Biochemist: The target is a CRM domain-containing protein from Lactobacillaceae, possibly a single domain of it. Where does our 74-residue minibinder sit?

Target sequence: MEILSGKQKRYLRSQGNQLPAIFSVGKNGLTKIWLGQVLDALRVHELIKISLQQSAVVDIDAAIKFIQKNSQIMIAQKIGHTLLLYLPSSNPDYQKISVEVNELAH

Starting binder: SLRLVKMAKVTVTVTKPDGSERTYPVEMPKPEGLSDEEAKKIIIERTIKYLKKFLRGEPFEAKVEEYEEYEEEQ

In silico complex, binder last:
């Protein structure tokens, strides 16, 4: 997976700043089923925010490792117990954020 | 550098016209400078608005199942 530039990260963070977290993760939430839901959402939205509840047994760094090991999702931001997740969609109909991100690569 | 941010979590059950249901936990910062009652109304409004966008404008009915507040370090 290519590394996001500073400009690309800044753009993604600006687009994610107002997003609520969805698919909040509790004790049993870091599962193949949960990741599938996240991937399905990213196929459409390209950028979502998720959160780990403080009651979760798995810390945020373990969650990052799980996501990175099992997918090509990029972590655009980590704040407290929340992660801003980015994945370019392969479907041209949903390629909105990725179009802007790619224009910042040059 | 550590500070506490007040957060809200809204759990919403979405029912589509075909009768299918799905429950979404949605979290966001609690707006400051409002009474607890005013903040809760705004948070629920924002949650439903977000779900409408998230579900790509498909019609649905929403039922708020739970509303929780907590603090988080950032």
């Amino acid at each position: 997976m290519e590394i996001l530039s500073g400009k690309q990260k800044r753009y993604l963070r600006s687009q994610g700043n107002q997003l609520p977290a969805i698919f909040s993760v509790g004790k049993n939430g870091l599962t193949k089923i949960w990741l599938g839901q996240v991937l399905d959402a990213l196929r459409v939205h390209e950028l979502i925010k998720i959160s780990l509840q403080q009651s979760a047994v798995v810390d945020i760094d373990a969650a990052i490792k799980f996501i990175q090991k099992n997918s090509q999702i990029m972590i655009a931001q980590k704040i407290g117990h929340t992660l801003l997740l980015y994945l370019p969609s392969s479907n041209p109909d949903y390629q909105k954020i990725s179009v802007e991100v790619n224009e910042l690569a040059h | 550098s550590l500070r506490l941010v007040k957060m809200a979590k809204v759990t919403v059950t979405v029912t589509k016209p075909d009768g299918s249901e799905r429950t979404y936990p949605v979290e966001m910062p609690k707006p400051e400078g409002l009474s607890d009652e005013e903040a809760k109304k705004i948070i629920i409004e924002r949650t439903i608005k977000y779900l409408k966008k998230f579900l790509r404008g498909e019609p649905f009915e929403a039922k708020v199942e739970e509303y929780e507040e907590y603090e988080e370090e950032q």

Structural biologist: Mainly along the target loop from P20 to S24, and against helical residues A41, V44 and H45. A further patch includes target Q54 and I79 to H81. All structures and binding outcomes here are computed, not measured. Each variant is compared with the template, meaning the best binder so far.

Biochemist: Were the binder to carry L51P in helix 1, how would it fare?

Structural biologist: Likely far worse than the starting design. Binder L51 only grazes target I22, yet the proline variant cannot be placed reliably. Proline lacks the backbone NH that a helix needs, so it probably distorts the segment presenting binder Y50 and F54 to the target.

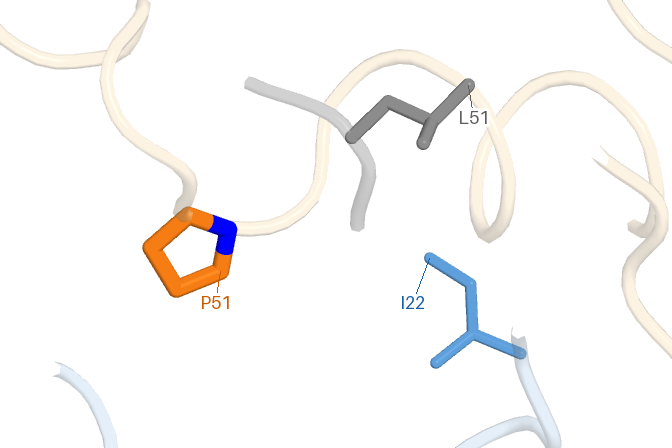
L51P is laid onto the earlier pose near target I22, with the old side chain gray, the new one orange and target residues blue. The close-ups each come from a single predicted structure, whose polar contacts are dashed; some don't hold up in repeat predictions, and the text doesn't count them.

Biochemist: Do P25F and E27T in strand 2, together with F54E in helix 1, favor or disfavor binding?

Structural biologist: They strongly disfavor predicted binding. In the template, binder P25 and E27 make backbone hydrogen bonds with target F23 and A21, respectively, while binder F54 nestles among target I22, F23, A41 and H45. The variant finds no convincing position. A charge in that largely hydrophobic patch could be costly, but the mutations' effects cannot be separated.

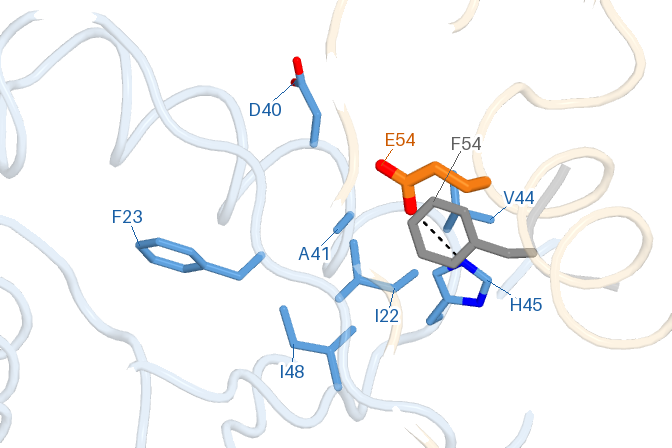
F54E is shown with target residues including I22, F23, A41 and H45.

Biochemist: Is E72L, in strand 3, predicted to give the better binder?

Structural biologist: No, it is predicted to be much worse. Binder E72 lightly brushes target Q54 and I79 to T82, and with leucine the binding mode becomes uncertain. This spot may prefer a polar or acidic group, though such faint contacts hardly explain so large a drop.

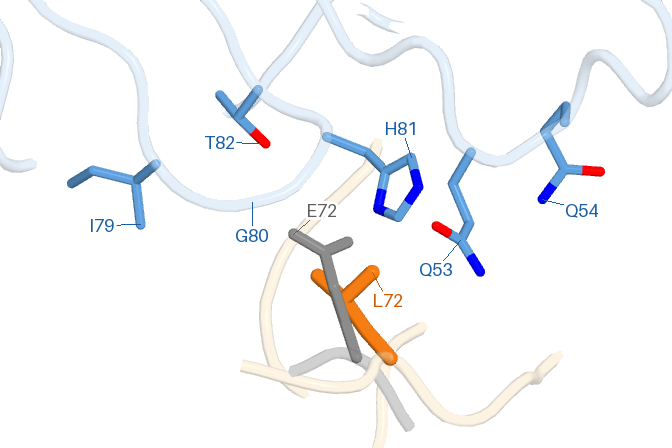
E72L is shown near target Q53, Q54 and I79 to T82.

Biochemist: Does E27K, in strand 2, make this a weaker binder?

Structural biologist: Yes, a far weaker one in the prediction. Besides its backbone bond to target A21, binder E27 hydrogen-bonds to target S24 and S51. With lysine, no dependable complex emerges. Its long, positive side chain cannot accept hydrogen bonds and may fit poorly beside those serines.

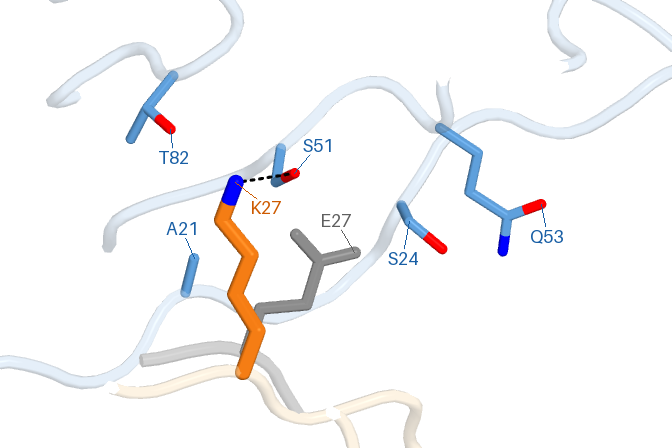
E27K is shown with target A21, S24, S51, Q53 and T82.

Biochemist: Is F54V, in helix 1, an improvement or a regression?

Structural biologist: A large predicted regression. The binder's phenyl ring lies against target I22, F23, A41 and H45, and without it the binder has no clear placement. Valine is hydrophobic too, but probably too short to fill that space, and its branching suits a helix less well.

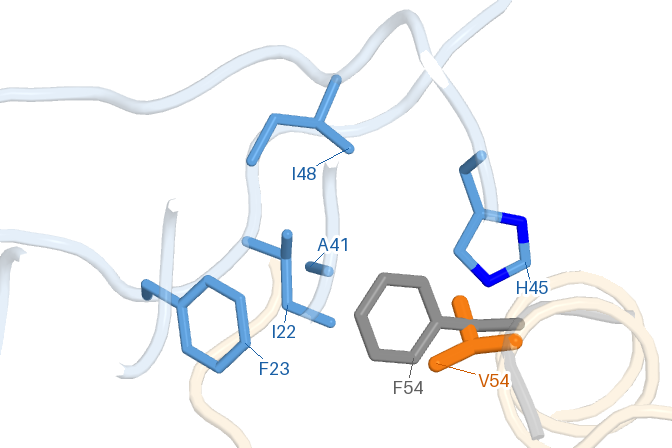
F54V is laid onto the earlier pose beside target I22, F23, A41, H45 and I48.

Biochemist: How would the binder fare with E72D in strand 3?

Structural biologist: Likely better, so this becomes the template. Where glutamate skims target Q54 and I79 to T82, aspartate only brushes H81. Given the leucine result, a short acidic side chain seems to suit this position, although no new contact accounts for the gain.

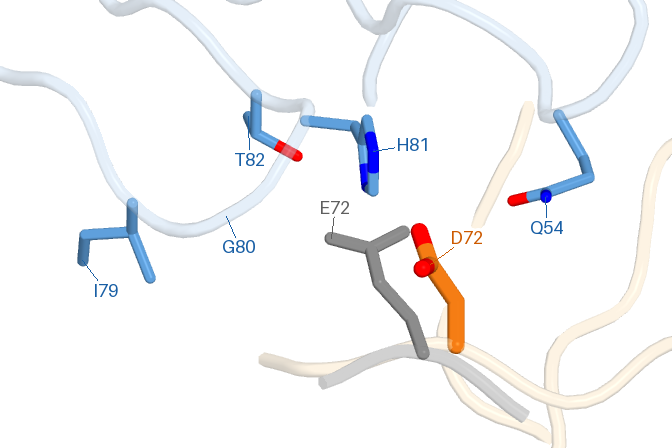
E72D is shown near target Q54 and I79 to T82.

Biochemist: Does K53L, in helix 1, favor or disfavor binding?

Structural biologist: It is predicted to disfavor it heavily. Either side chain scarcely reaches target H45, but elsewhere binder Y24 and P25 lose their packing against target F23. That suggests an indirect shift at the interface, which the local contacts do not explain.

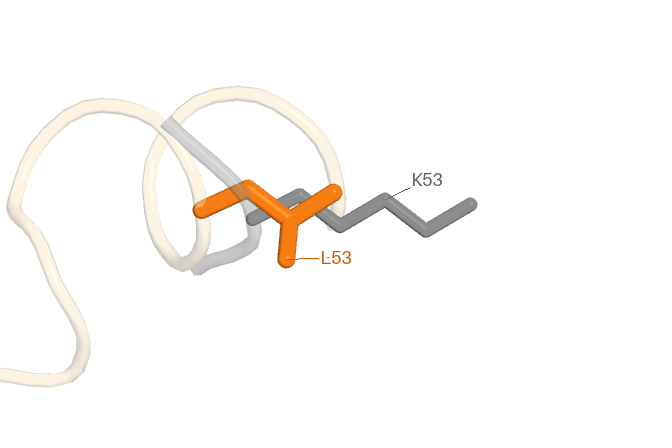
K53L is shown with no target residue close enough to be drawn.

Biochemist: Is the variant with R22E, in strand 2, predicted to bind better?

Structural biologist: No, it is predicted to be comparable, and the template stays. Binder R22 rests against target Q37, whereas glutamate makes no lasting contact. Meanwhile, binder Y70 gains packing against target Q53. The arginine contact appears either dispensable or offset by that gain.

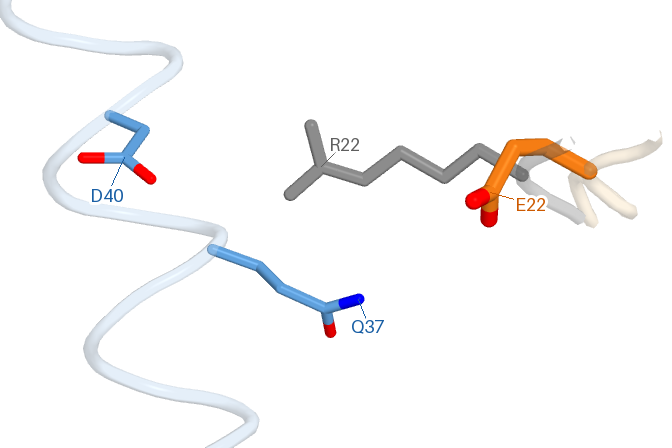
R22E is shown near target Q37 and D40.

Biochemist: Does E27S, in the same strand, weaken the binder?

Structural biologist: No, predicted binding is in fact stronger, and E27S joins E72D in the template. Serine keeps the backbone bond to target A21 but gives up the hydrogen bonds to target S24 and S51. Elsewhere, the backbone of binder E71 bonds to target Q54, and binder D72 settles against target G80 and bonds to the backbone of H81. A small side chain may let strand 3 seat better, outweighing the lost bonds.

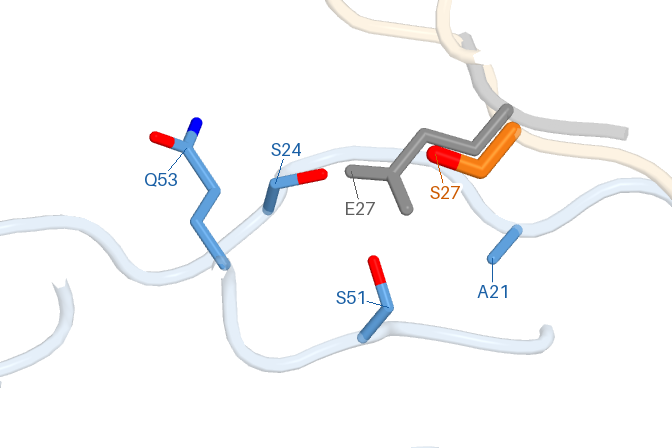
E27S is shown with target A21, S24, S51 and Q53.

Biochemist: Is K53M, in helix 1, an improvement or a regression over that template?

Structural biologist: Neither; it is predicted to perform on par and is not kept. Methionine, like lysine, just grazes target H45, and binder E71 loses its backbone bond to target Q54. Positive charge seems unnecessary here. A flexible, unbranched chain may fit more easily than leucine, though K53L belongs to an earlier template.

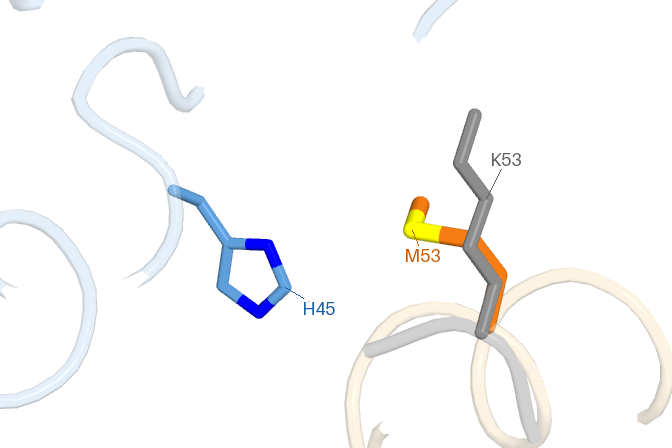
K53M is shown beside target H45.

Biochemist: Were the binder to carry R22H and V26M in strand 2, plus Y50W in helix 1, how would it fare?

Structural biologist: Likely far worse. In the template, binder R22 meets target Q37, while binder V26 and Y50 both press against target P20 and I22. The variant has no trustworthy placement. Larger side chains might crowd that shared patch, but no single mutation can take the blame.

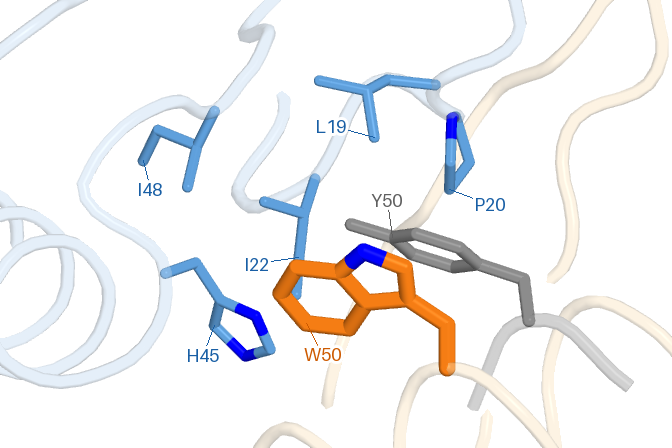
Y50W is shown with target L19, P20, I22, H45 and I48.

Biochemist: Does V26A alone favor or disfavor binding?

Structural biologist: It sharply disfavors modelled binding. Valine covers target P20 and I22 from binder strand 2, and with alanine the complex is no longer well defined. Alanine offers less hydrophobic surface and favors strands less, so both packing and backbone pairing may suffer.

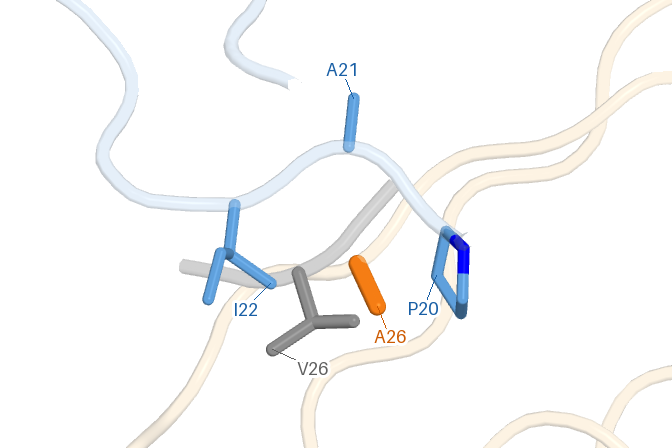
V26A is shown with target P20, A21 and I22.

Biochemist: Is P25E, just before it in the strand, predicted to make a better binder?

Structural biologist: No, the prediction is about the same, so proline stays. Glutamate retains the backbone bond to target F23 and the packing against target S24, trading packing against F23 for a hydrogen bond to S24. The backbone pairing may matter more here than the side chain.

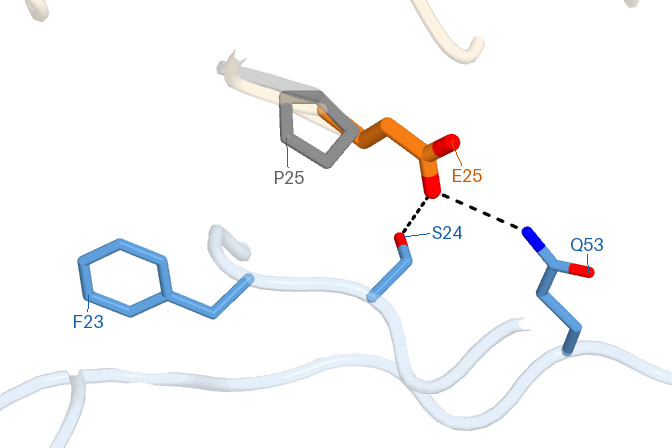
P25E is shown with target F23, S24 and Q53.

Biochemist: Take K9L in strand 1, Y24F in strand 2 and R56M in a loop. Do they make a weaker binder together?

Structural biologist: Not weaker; it is predicted to be stronger, and all three enter the template. Binder L9 gives up lysine's hydrogen bond to target Q53 and only skims that residue and target S24. Binder F24 lies against target I22 and F23, as tyrosine does. Binder M56 keeps arginine's contact with target V44 but exchanges target Y94 for H45, and binder L2 gains packing against target I79. Less polar side chains plausibly suit these surfaces, but the credit belongs to the set.

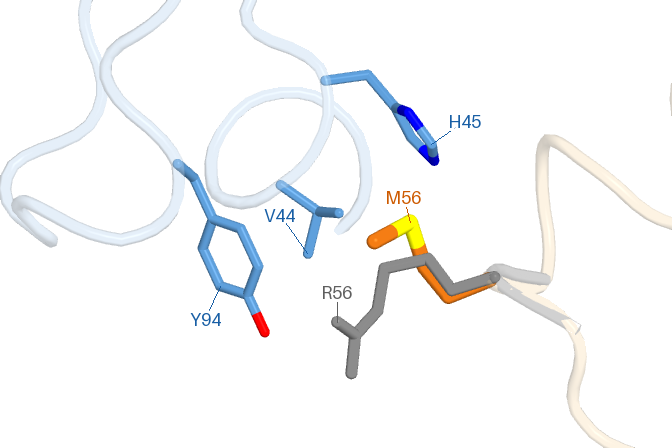
R56M is shown with target V44, H45 and Y94.

Biochemist: Is S27I, in strand 2, an improvement or a regression?

Structural biologist: A predicted regression. The backbone bond to target A21 survives, but target F23 loses its packing with binder F24 and its backbone bond with binder P25. Binder L2 also leaves target I79. The bulky, branched isoleucine may push the strand out of alignment.

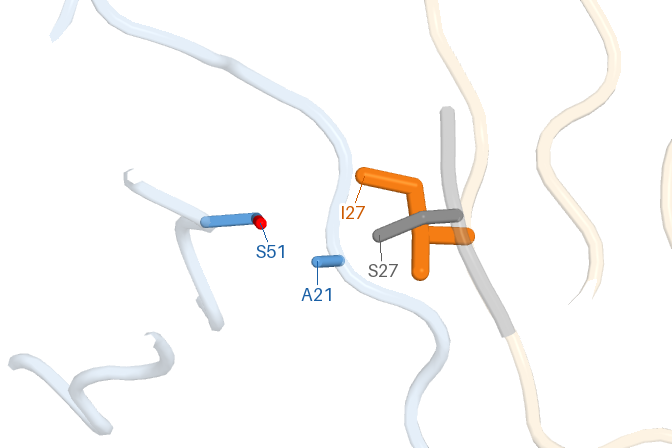
S27I is shown with target A21 and S51.

Biochemist: How would this template fare with S27E, restoring the starting residue?

Structural biologist: Likely far worse, so serine stays. Glutamate keeps the backbone bond to target A21 and regains a hydrogen bond to target S51, while binder Y70 picks up target Q53. However, binder L2 loses target I79, and binder D72 loses its packing against target G80 and its bond to the H81 backbone. As E27S also suggests, a long side chain here seems to gain local bonds at the expense of the other patch.

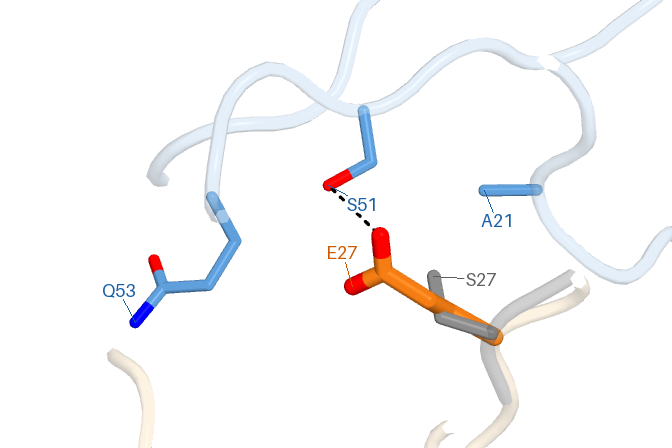
S27E is shown with target A21, S51 and Q53.

Biochemist: Which design comes out best overall?

Structural biologist: The one carrying K9L, Y24F, E27S, R56M and E72D. It is predicted to bind far better than the start, with a confidently modelled interface.

Final binder: SLRLVKMALVTVTVTKPDGSERTFPVSMPKPEGLSDEEAKKIIIERTIKYLKKFLMGEPFEAKVEEYEEYEDEQ

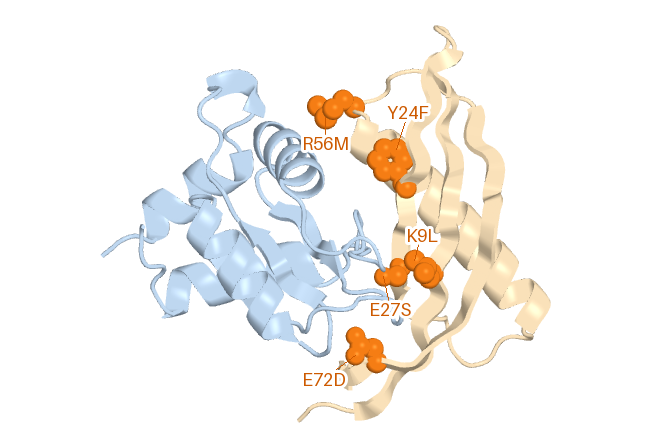
The whole final complex is shown with the target pale blue, the binder pale orange and the side chains that differ from the start as orange spheres.

Biochemist: So what does this target want from a binder?

Structural biologist: The predictions favor a strand whose backbone pairs with target F23 and A21 through binder positions 25 and 27, surrounded by hydrophobic packing. Binder F24 and F54 cover target I22 and F23, Y50 and M28 meet target P20, and M56 reaches target V44 and H45. They also favor valine at binder position 26, a small serine at 27, and a short, acidic aspartate at 72 facing target G80 and H81.

The binder appears to tolerate glutamate at 22 or 25 and methionine at 53. The predictions argue against proline at 51, leucine at 53 or 72, shrinking V26 or F54, and long or bulky side chains at 27, even ones that add a hydrogen bond.